Student: The target is a DUF1877 family protein from an unclassified Streptomyces.

Target sequence: MARYIVIFLAPDDETAAATRLQGPGEAFESVTCHFMEPDTAIAEWDMYFEEPSAEAPPVEQLYAWRPWPEWVTAPLNDGVEVFALPQRLTRALANATSVELENLAGRWTNRLRSEEGDDMTDDDLLAVLQGIARLAASAVNTGGGLYSWSC

Starting minibinder: VPREFIERFETAYREMLRSLEAAIASGAPPSEVRHEAYILGRFYSHFLRRLGRRIERERRRRQ

Here is the predicted structure of the unmutated complex.
């Protein structure tokens, strides 16, 4: 079952961590989306920009990919997680062309449908990535970062 | 379920486990060890989902 995920713009890790209990809410520019695991998706996007290819590499390479997204707060036993997107990924998203986003969306969609068991999401994944790319441009322009809050 | 599918998982899982053991042996902070263990858990969950999908596809083909 897909999780509720909010990718959001914050000025720093401490501000992002403060959203833990109630979520980023209306105070933060954000994209709401639904898929299984936010850290796995972030790793997939990061891997794409660092090693682009038409076909996704074997899934084993994805889970060996580093750096893996870091928690900005220690996890608790409540199902809430806040991850930081790697800064290089945020810069890559901010500078991505329409074609690059389309190719990433295609590669990511194919993995979700065939290998991740997450083909039940109703999201338009290209639109999600386009929204995140706009947030990434804002993060670069303001010196902030992108984060993922999920429950 | 093909034996090769299970063997690919086992090989990758052992490599990740060795990385976790190496982090512990090198004195990595507990938070780093926990993070590596978390990623290993994500990989295992992915494998279980993939295995379940293969089993269901085989059942559907026999109907």
């Amino acid at each position: 079952m897909a999780r509720y995920i909010v990718i959001f713009l914050a000025p720093d890790d401490e501000t992002a961590a403060a959203t833990r209990l109630q979520g980023p809410g209306e105070a933060f520019e954000s994209v709401t989306c639904h898929f299984m695991e936010p850290d796995t998706a972030i790793a997939e996007w990061d891997m794409y920009f660092e090693e682009p290819s038409a076909e996704a590499p074997p899934v084993e390479q994805l889970y060996a990919w580093r750096p893996w997204p870091e928690w900005v707060t220690a996890p608790l036993n409540d199902g809430v997680e806040v991850f930081a997107l790697p800064q290089r990924l945020t810069r890559a998203l901010a500078n991505a062309t329409s074609v690059e986003l389309e190719n990433l969306a295609g590669r990511w969609t194919n993995r979700l449908r065939s290998e991740e068991g997450d083909d039940m999401t109703d999201d338009d994944l290209l639109a999600v990535l386009q929204g995140i790319a706009r947030l990434a441009a804002s993060a670069v322009n303001t010196g902030g970062g992108l984060y993922s809050w999920s429950c | 379920v093909p034996r090769e599918f299970i063997e690919r998982f086992e090989t990758a899982y052992r490599e990740m486990l060795r990385s976790l053991e190496a982090a512990i042996a090198s004195g990595a902070p507990p938070s780093e060890v926990r993070h590596e263990a978390y990623i290993l858990g994500r990989f295992y969950s992915h494998f279980l989902r993939r295995l379940g999908r293969r089993i269901e596809r085989e059942r559907r083909r026999r109907q």

Tutor: All the structures and binding outcomes here come from computational prediction, not measurement.

Student: What is your verdict on R8A with R49M: a help, a hindrance, or neither?

Tutor: A hindrance to predicted binding. The binder's Arg8, on helix 1, loses its salt bridge to target Glu60, and its Arg49, on helix 2, loses those to target Glu37 and Glu116. The replacements only graze the target. Binder Arg50 picks up Glu60, but that apparently cannot make up for removing two positive charges from beside an acidic surface.

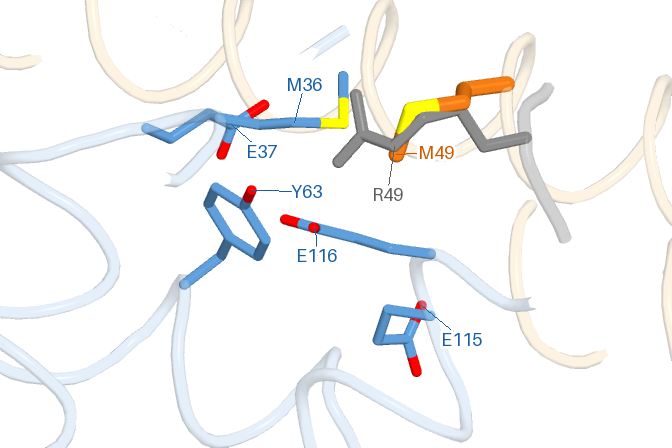
R49M near target Met36, Glu37 and Glu116, with the old side chain gray, the new one orange and target residues blue. Only one of the repeated predictions is pictured each time, with dashes for its possible hydrogen bonds; the text goes by what most predictions agree on, which may be fewer bonds.

Student: What do R42H and F43Y do to affinity?

Tutor: They lower the predicted affinity. On helix 2, the binder's Arg42 forms salt bridges with target Asp39 and Glu81. Histidine, shorter and mostly neutral, offers a hydrogen bond to Asp39 instead. Binder Tyr43 lies against target Glu60 and Tyr63 as phenylalanine did. The lost charge pairs are a plausible cause, though the mutations are not separated.

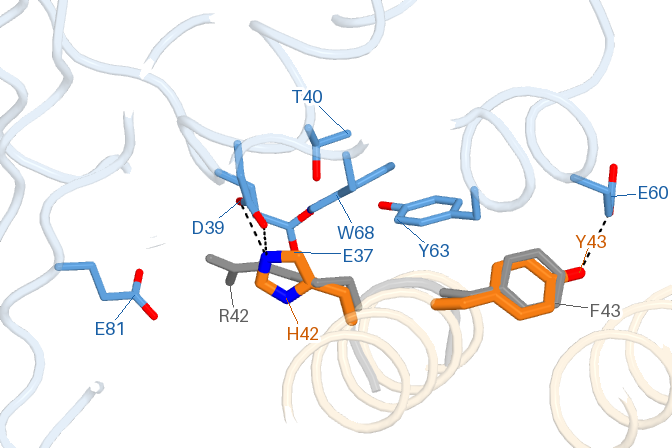
R42H and F43Y with target Asp39, Glu60, Tyr63 and Glu81.

Student: Would the R18A variant bind less well than the running best?

Tutor: No, it is predicted to bind about as well. Neither arginine nor alanine at this helix 1 position keeps in contact with the target. The starting design remains the running best.

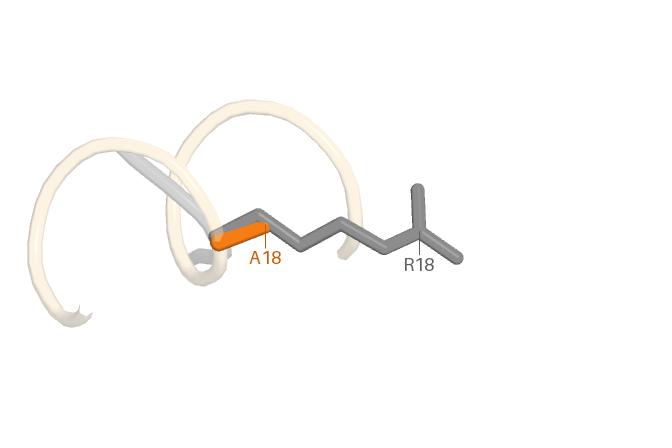
R18A, with no target residue close enough to draw.

Student: With R8A and F43H, would the complex be more or less stable?

Tutor: Much less stable, by prediction, and no reliable binding arrangement emerges. The binder gives up Arg8's salt bridge to target Glu60 and swaps Phe43, which rests on target Glu60 and Tyr63, for a smaller, polar ring. Weakening two holds on the same target helix may be too much.

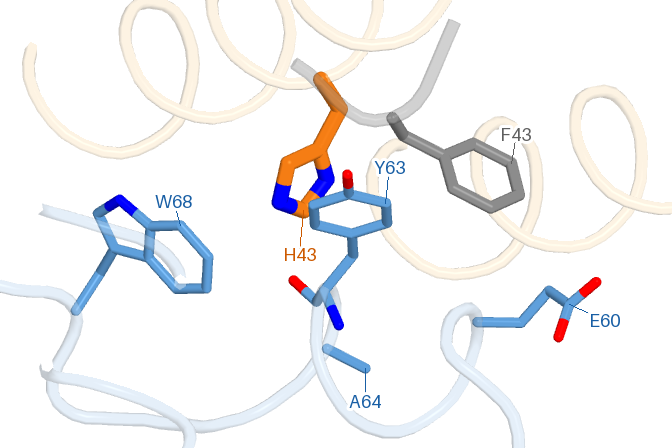
F43H beside target Glu60 and Tyr63.

Student: Is binding better after I39L and F43Y, or not?

Tutor: It is predicted to be far worse. The binder's Ile39 sits against target Arg66 and Trp68, one helical turn from its Phe43. Leucine branches differently and tyrosine adds a hydroxyl, so this patch may demand a close fit. The new complex is too uncertain to show which matters.

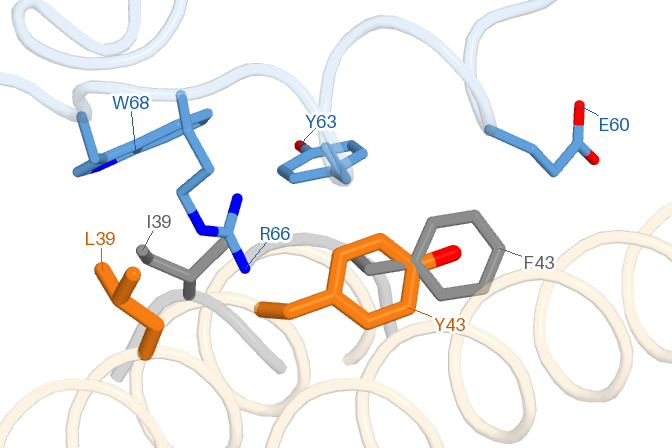
I39L and F43Y with target Glu60, Tyr63, Arg66 and Trp68.

Student: By your best estimate, does E36L strengthen, weaken or preserve binding?

Tutor: It strengthens it, by this prediction. The binder's Glu36, on helix 2, had a salt bridge to target Arg66, which leucine only brushes. But the binder shifts: its Glu32 takes over that bridge and its His35 hydrogen-bonds to Arg66, while some contacts with target Trp68, Pro69 and Glu81 go. The benefit may come from this repositioning. E36L joins the running best.

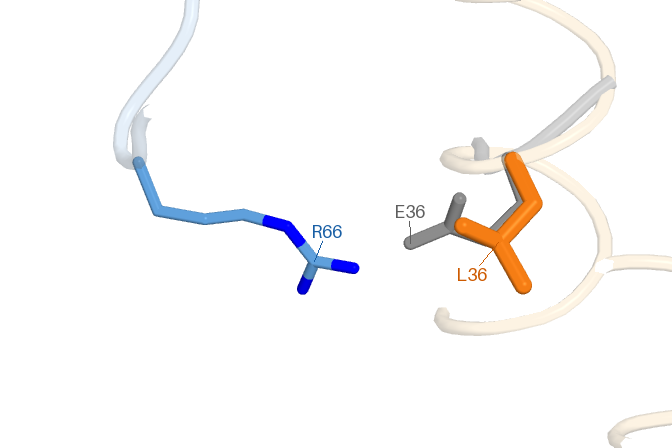
E36L near target Arg66, with the old binder laid onto the new pose.

Student: Are R8K and R49K a help, a hindrance, or neither?

Tutor: Neither, really, for predicted binding. Binder Lys8 trades the salt bridge with target Glu60 for a hydrogen bond to target Ser114, while binder Lys49 keeps the bridge to target Glu37. Retaining positive charge may be enough here. The running best is unchanged.

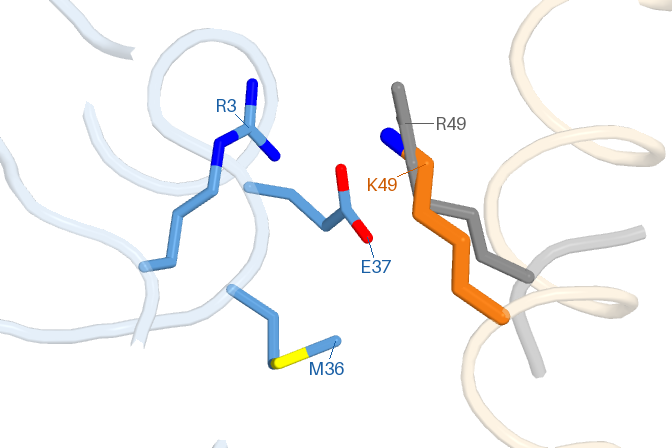
R49K with target Arg3, Met36 and Glu37.

Student: What happens to affinity with M16F and R50M?

Tutor: Predicted affinity rises. On helix 1, binder Met16 touched target Tyr63, and phenylalanine covers Ala64 too. On helix 2, binder Arg50 had a salt bridge to target Glu115, whereas methionine nestles against that residue and Val59. Both extend nonpolar contact along one target helix, which may explain the gain, but neither can be credited alone. Both are carried forward.

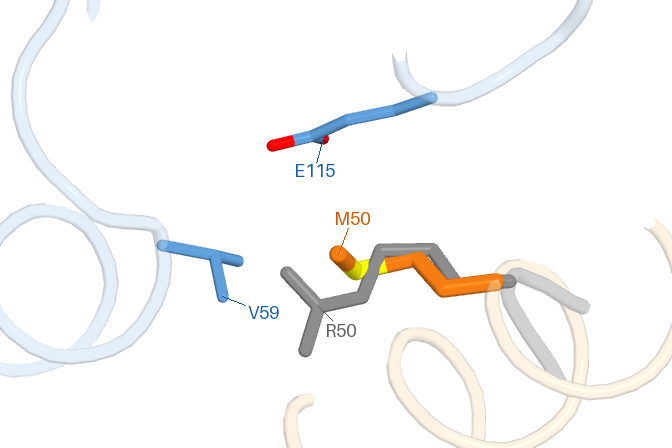
R50M with target Val59 and Glu115, the old binder laid onto the new pose.

Student: Would a design with F16H and I39Y bind less well than the running best?

Tutor: Yes, far less well in the prediction, which finds no convincing placement. Binder Phe16 and Ile39 both lean on target Tyr63, with Ile39 also meeting Trp68. Histidine brings polarity and tyrosine brings bulk, and either could disrupt this aromatic patch.

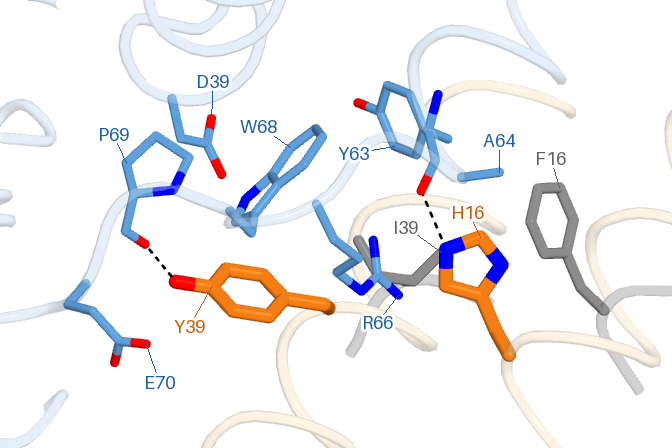
I39Y and F16H with target Tyr63, Ala64 and Trp68.

Student: Would R8E make the complex more or less stable?

Tutor: Less stable, as modelled. Binder Arg8 lies along target Glu60 and pairs with its charge, while glutamate makes no lasting contact. Since this mutation comes alone, it suggests that an acid is unwelcome beside Glu60.

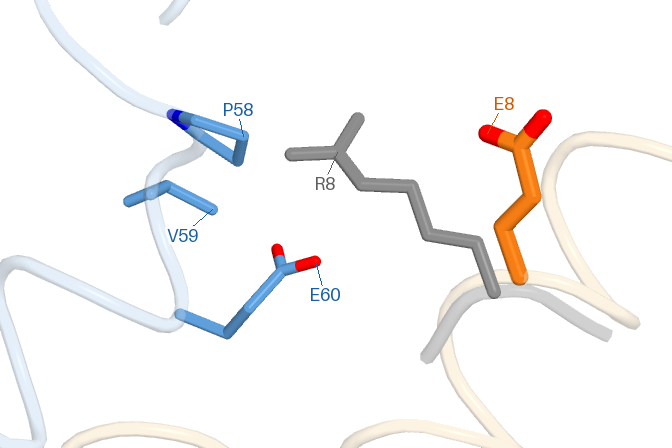
R8E near target Pro58, Val59 and Glu60.

Student: Is binding better after T11R, R18A and Y38F?

Tutor: No, predicted binding is far worse, with no dependable bound structure. Binder Thr11 and Arg18, on helix 1, had no regular target contact. Binder Tyr38, on helix 2, rested on target Trp68 and Trp71 and hydrogen-bonded to target Asp39. Phenylalanine cannot make that bond, but the blame cannot be assigned among three mutations.

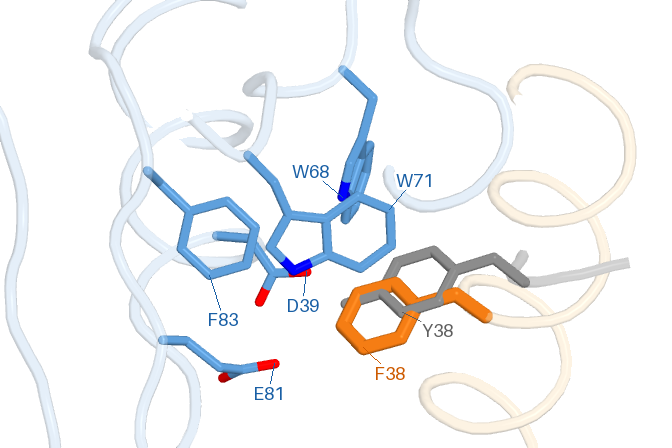
Y38F with target Asp39, Trp68 and Trp71.

Student: Do you estimate that F9K strengthens, weakens or preserves binding?

Tutor: It weakens it greatly, by this estimate. Binder Phe9, on helix 1, has no persistent target contact, and lysine actually gains a salt bridge to target Glu115. However, binder Arg42 loses its bridge to target Glu37 while gaining Glu81, and binder His46 leaves target Val59. Perhaps Phe9 helps hold the binder's helices together, a job lysine would do poorly.

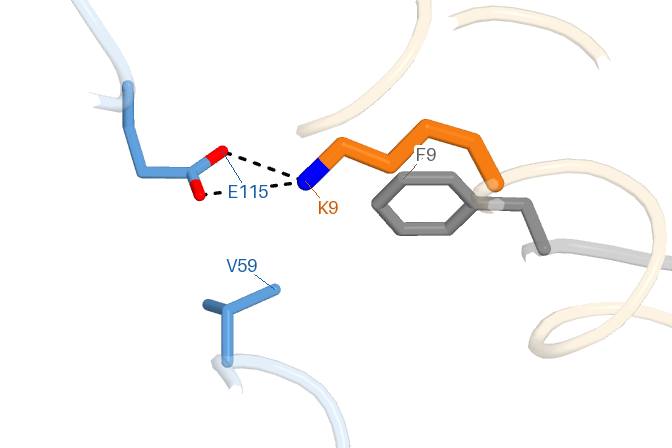
F9K near target Val59 and Glu115.

Student: What is your verdict on T11R and Y38F, with Arg18 left in place?

Tutor: Neither help nor hindrance to predicted binding, so the running best stands. Binder Arg11 stays clear of the target, and binder Phe38 keeps both target tryptophans without the hydrogen bond to Asp39. That bond therefore looks dispensable. The contacts do not explain why adding R18A, harmless alone in the starting design, was so costly.

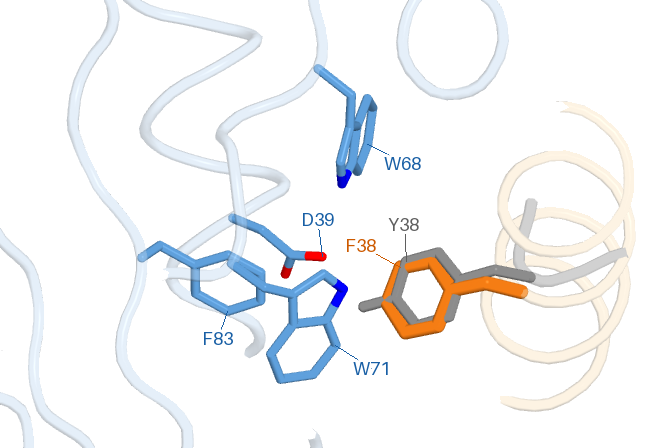
Y38F among target Asp39, Trp68, Trp71 and Phe83.

Student: What does A12V do to affinity?

Tutor: It lowers predicted affinity sharply. Binder Ala12, on helix 1, sits against target Glu60. Valine still touches it, but binder Arg8 and Phe43 lose their packing there, and binder His46 loses its hydrogen bond to target Tyr63. The branched side chain probably wedges a tight spot open.

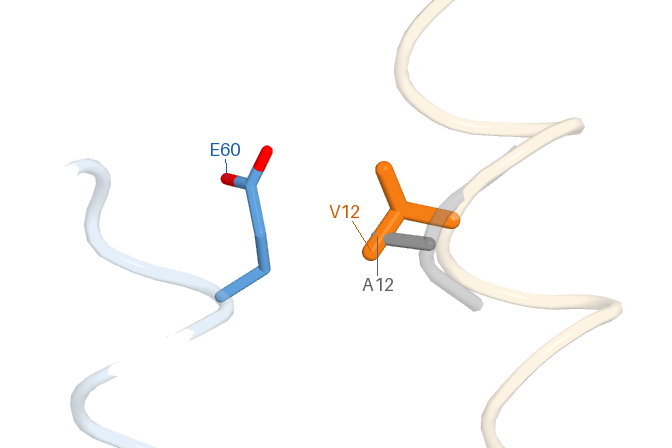
A12V against target Glu60.

Student: Would the variant with H35S and F43H bind less well?

Tutor: Yes, it is expected to bind far less well. Binder His35 hydrogen-bonded to target Arg66 and touched Trp68, while the short serine reaches neither, and binder Glu32 loses Arg66 too. Binder His43 keeps target Tyr63 but lets go of Glu60. Contact thins at two places, and either could matter.

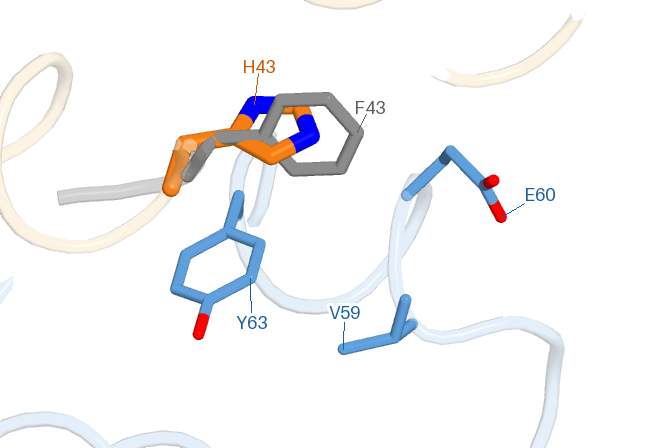
F43H with target Val59, Glu60 and Tyr63.

Student: With R18A, H35Q and Y38F, would the complex be more or less stable?

Tutor: More stable, according to the prediction. Binder Ala18 stays off the target, and binder Gln35 gives up Arg66 and merely skims target Trp68, Pro69 and Glu70. Binder Phe38 now lies on target Trp71 and Phe83, having left Asp39 and Trp68. Binder Arg34 also reaches Trp71, and binder Arg8 gains a salt bridge to target Glu116. The new aromatic packing may help, but the credit belongs to the combination, and all three are kept.

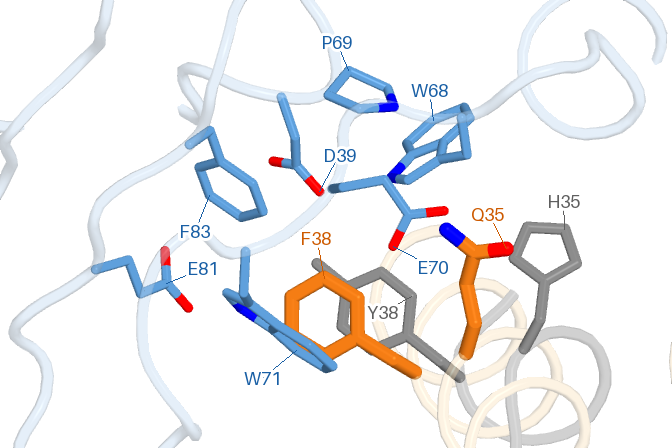
Y38F and H35Q with target Trp68, Pro69, Glu70, Trp71 and Phe83.

Student: Is binding better after E10Q and T11R, or not?

Tutor: It is predicted to be far worse. Neither helix 1 position holds on to the target before or after, yet binder Arg8 loses its salt bridges to target Glu60 and Glu116. Extra positive charge nearby might disturb Arg8 or its helix. That is tentative, since T11R was tolerated in one earlier design.

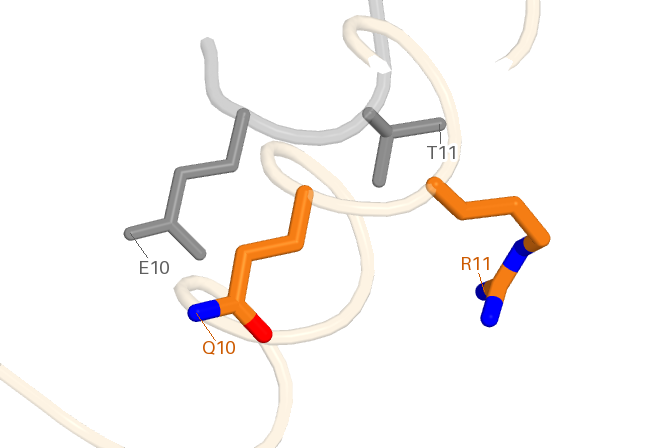
E10Q and T11R, with the old binder laid onto the new pose and no target residue close enough to draw.

Student: Which design is best overall?

Tutor: The one carrying M16F, R18A, H35Q, E36L, Y38F and R50M. It is predicted to bind far better than the start, with a confidently modelled interface.

Final sequence: VPREFIERFETAYREFLASLEAAIASGAPPSEVRQLAFILGRFYSHFLRMLGRRIERERRRRQ

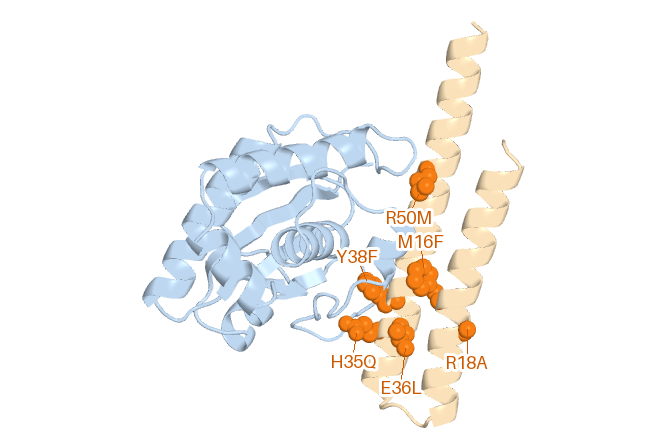
The whole final complex, with the target pale blue, the binder pale orange and the side chains that differ from the start as orange spheres.

Student: So what does this target want from a binder?

Tutor: The predictions favor a close-fitting nonpolar center bordered by positive charges. Binder Phe16, Ile39 and Phe43 surround target Tyr63, with binder His46 hydrogen-bonding to it. Binder Phe38 meets target Trp71 and Phe83, and binder Met50 covers target Val59. Binder position 12 is best kept as small as alanine.

Around that center, the target's acids pair with binder arginines: Arg8 with Glu60 and Glu116, Arg42 with Glu37, Asp39 and Glu81, and Arg49, Arg53, Arg54 and Arg57 with the loop from Glu115 to Asp119. Lysine appears acceptable at binder positions 8 and 49. Not every salt bridge is needed, as leucine at 36 and methionine at 50 suggest.

On the binder, the predictions argue against an acid at 8, lysine at 9 and extra bulk at 12. Every design that replaced Ile39, Arg42 or Phe43 also fared worse, though always with a second mutation. Finally, they counsel care with helix 1 residues that make no target contact, since changing them can still unsettle the modelled interface.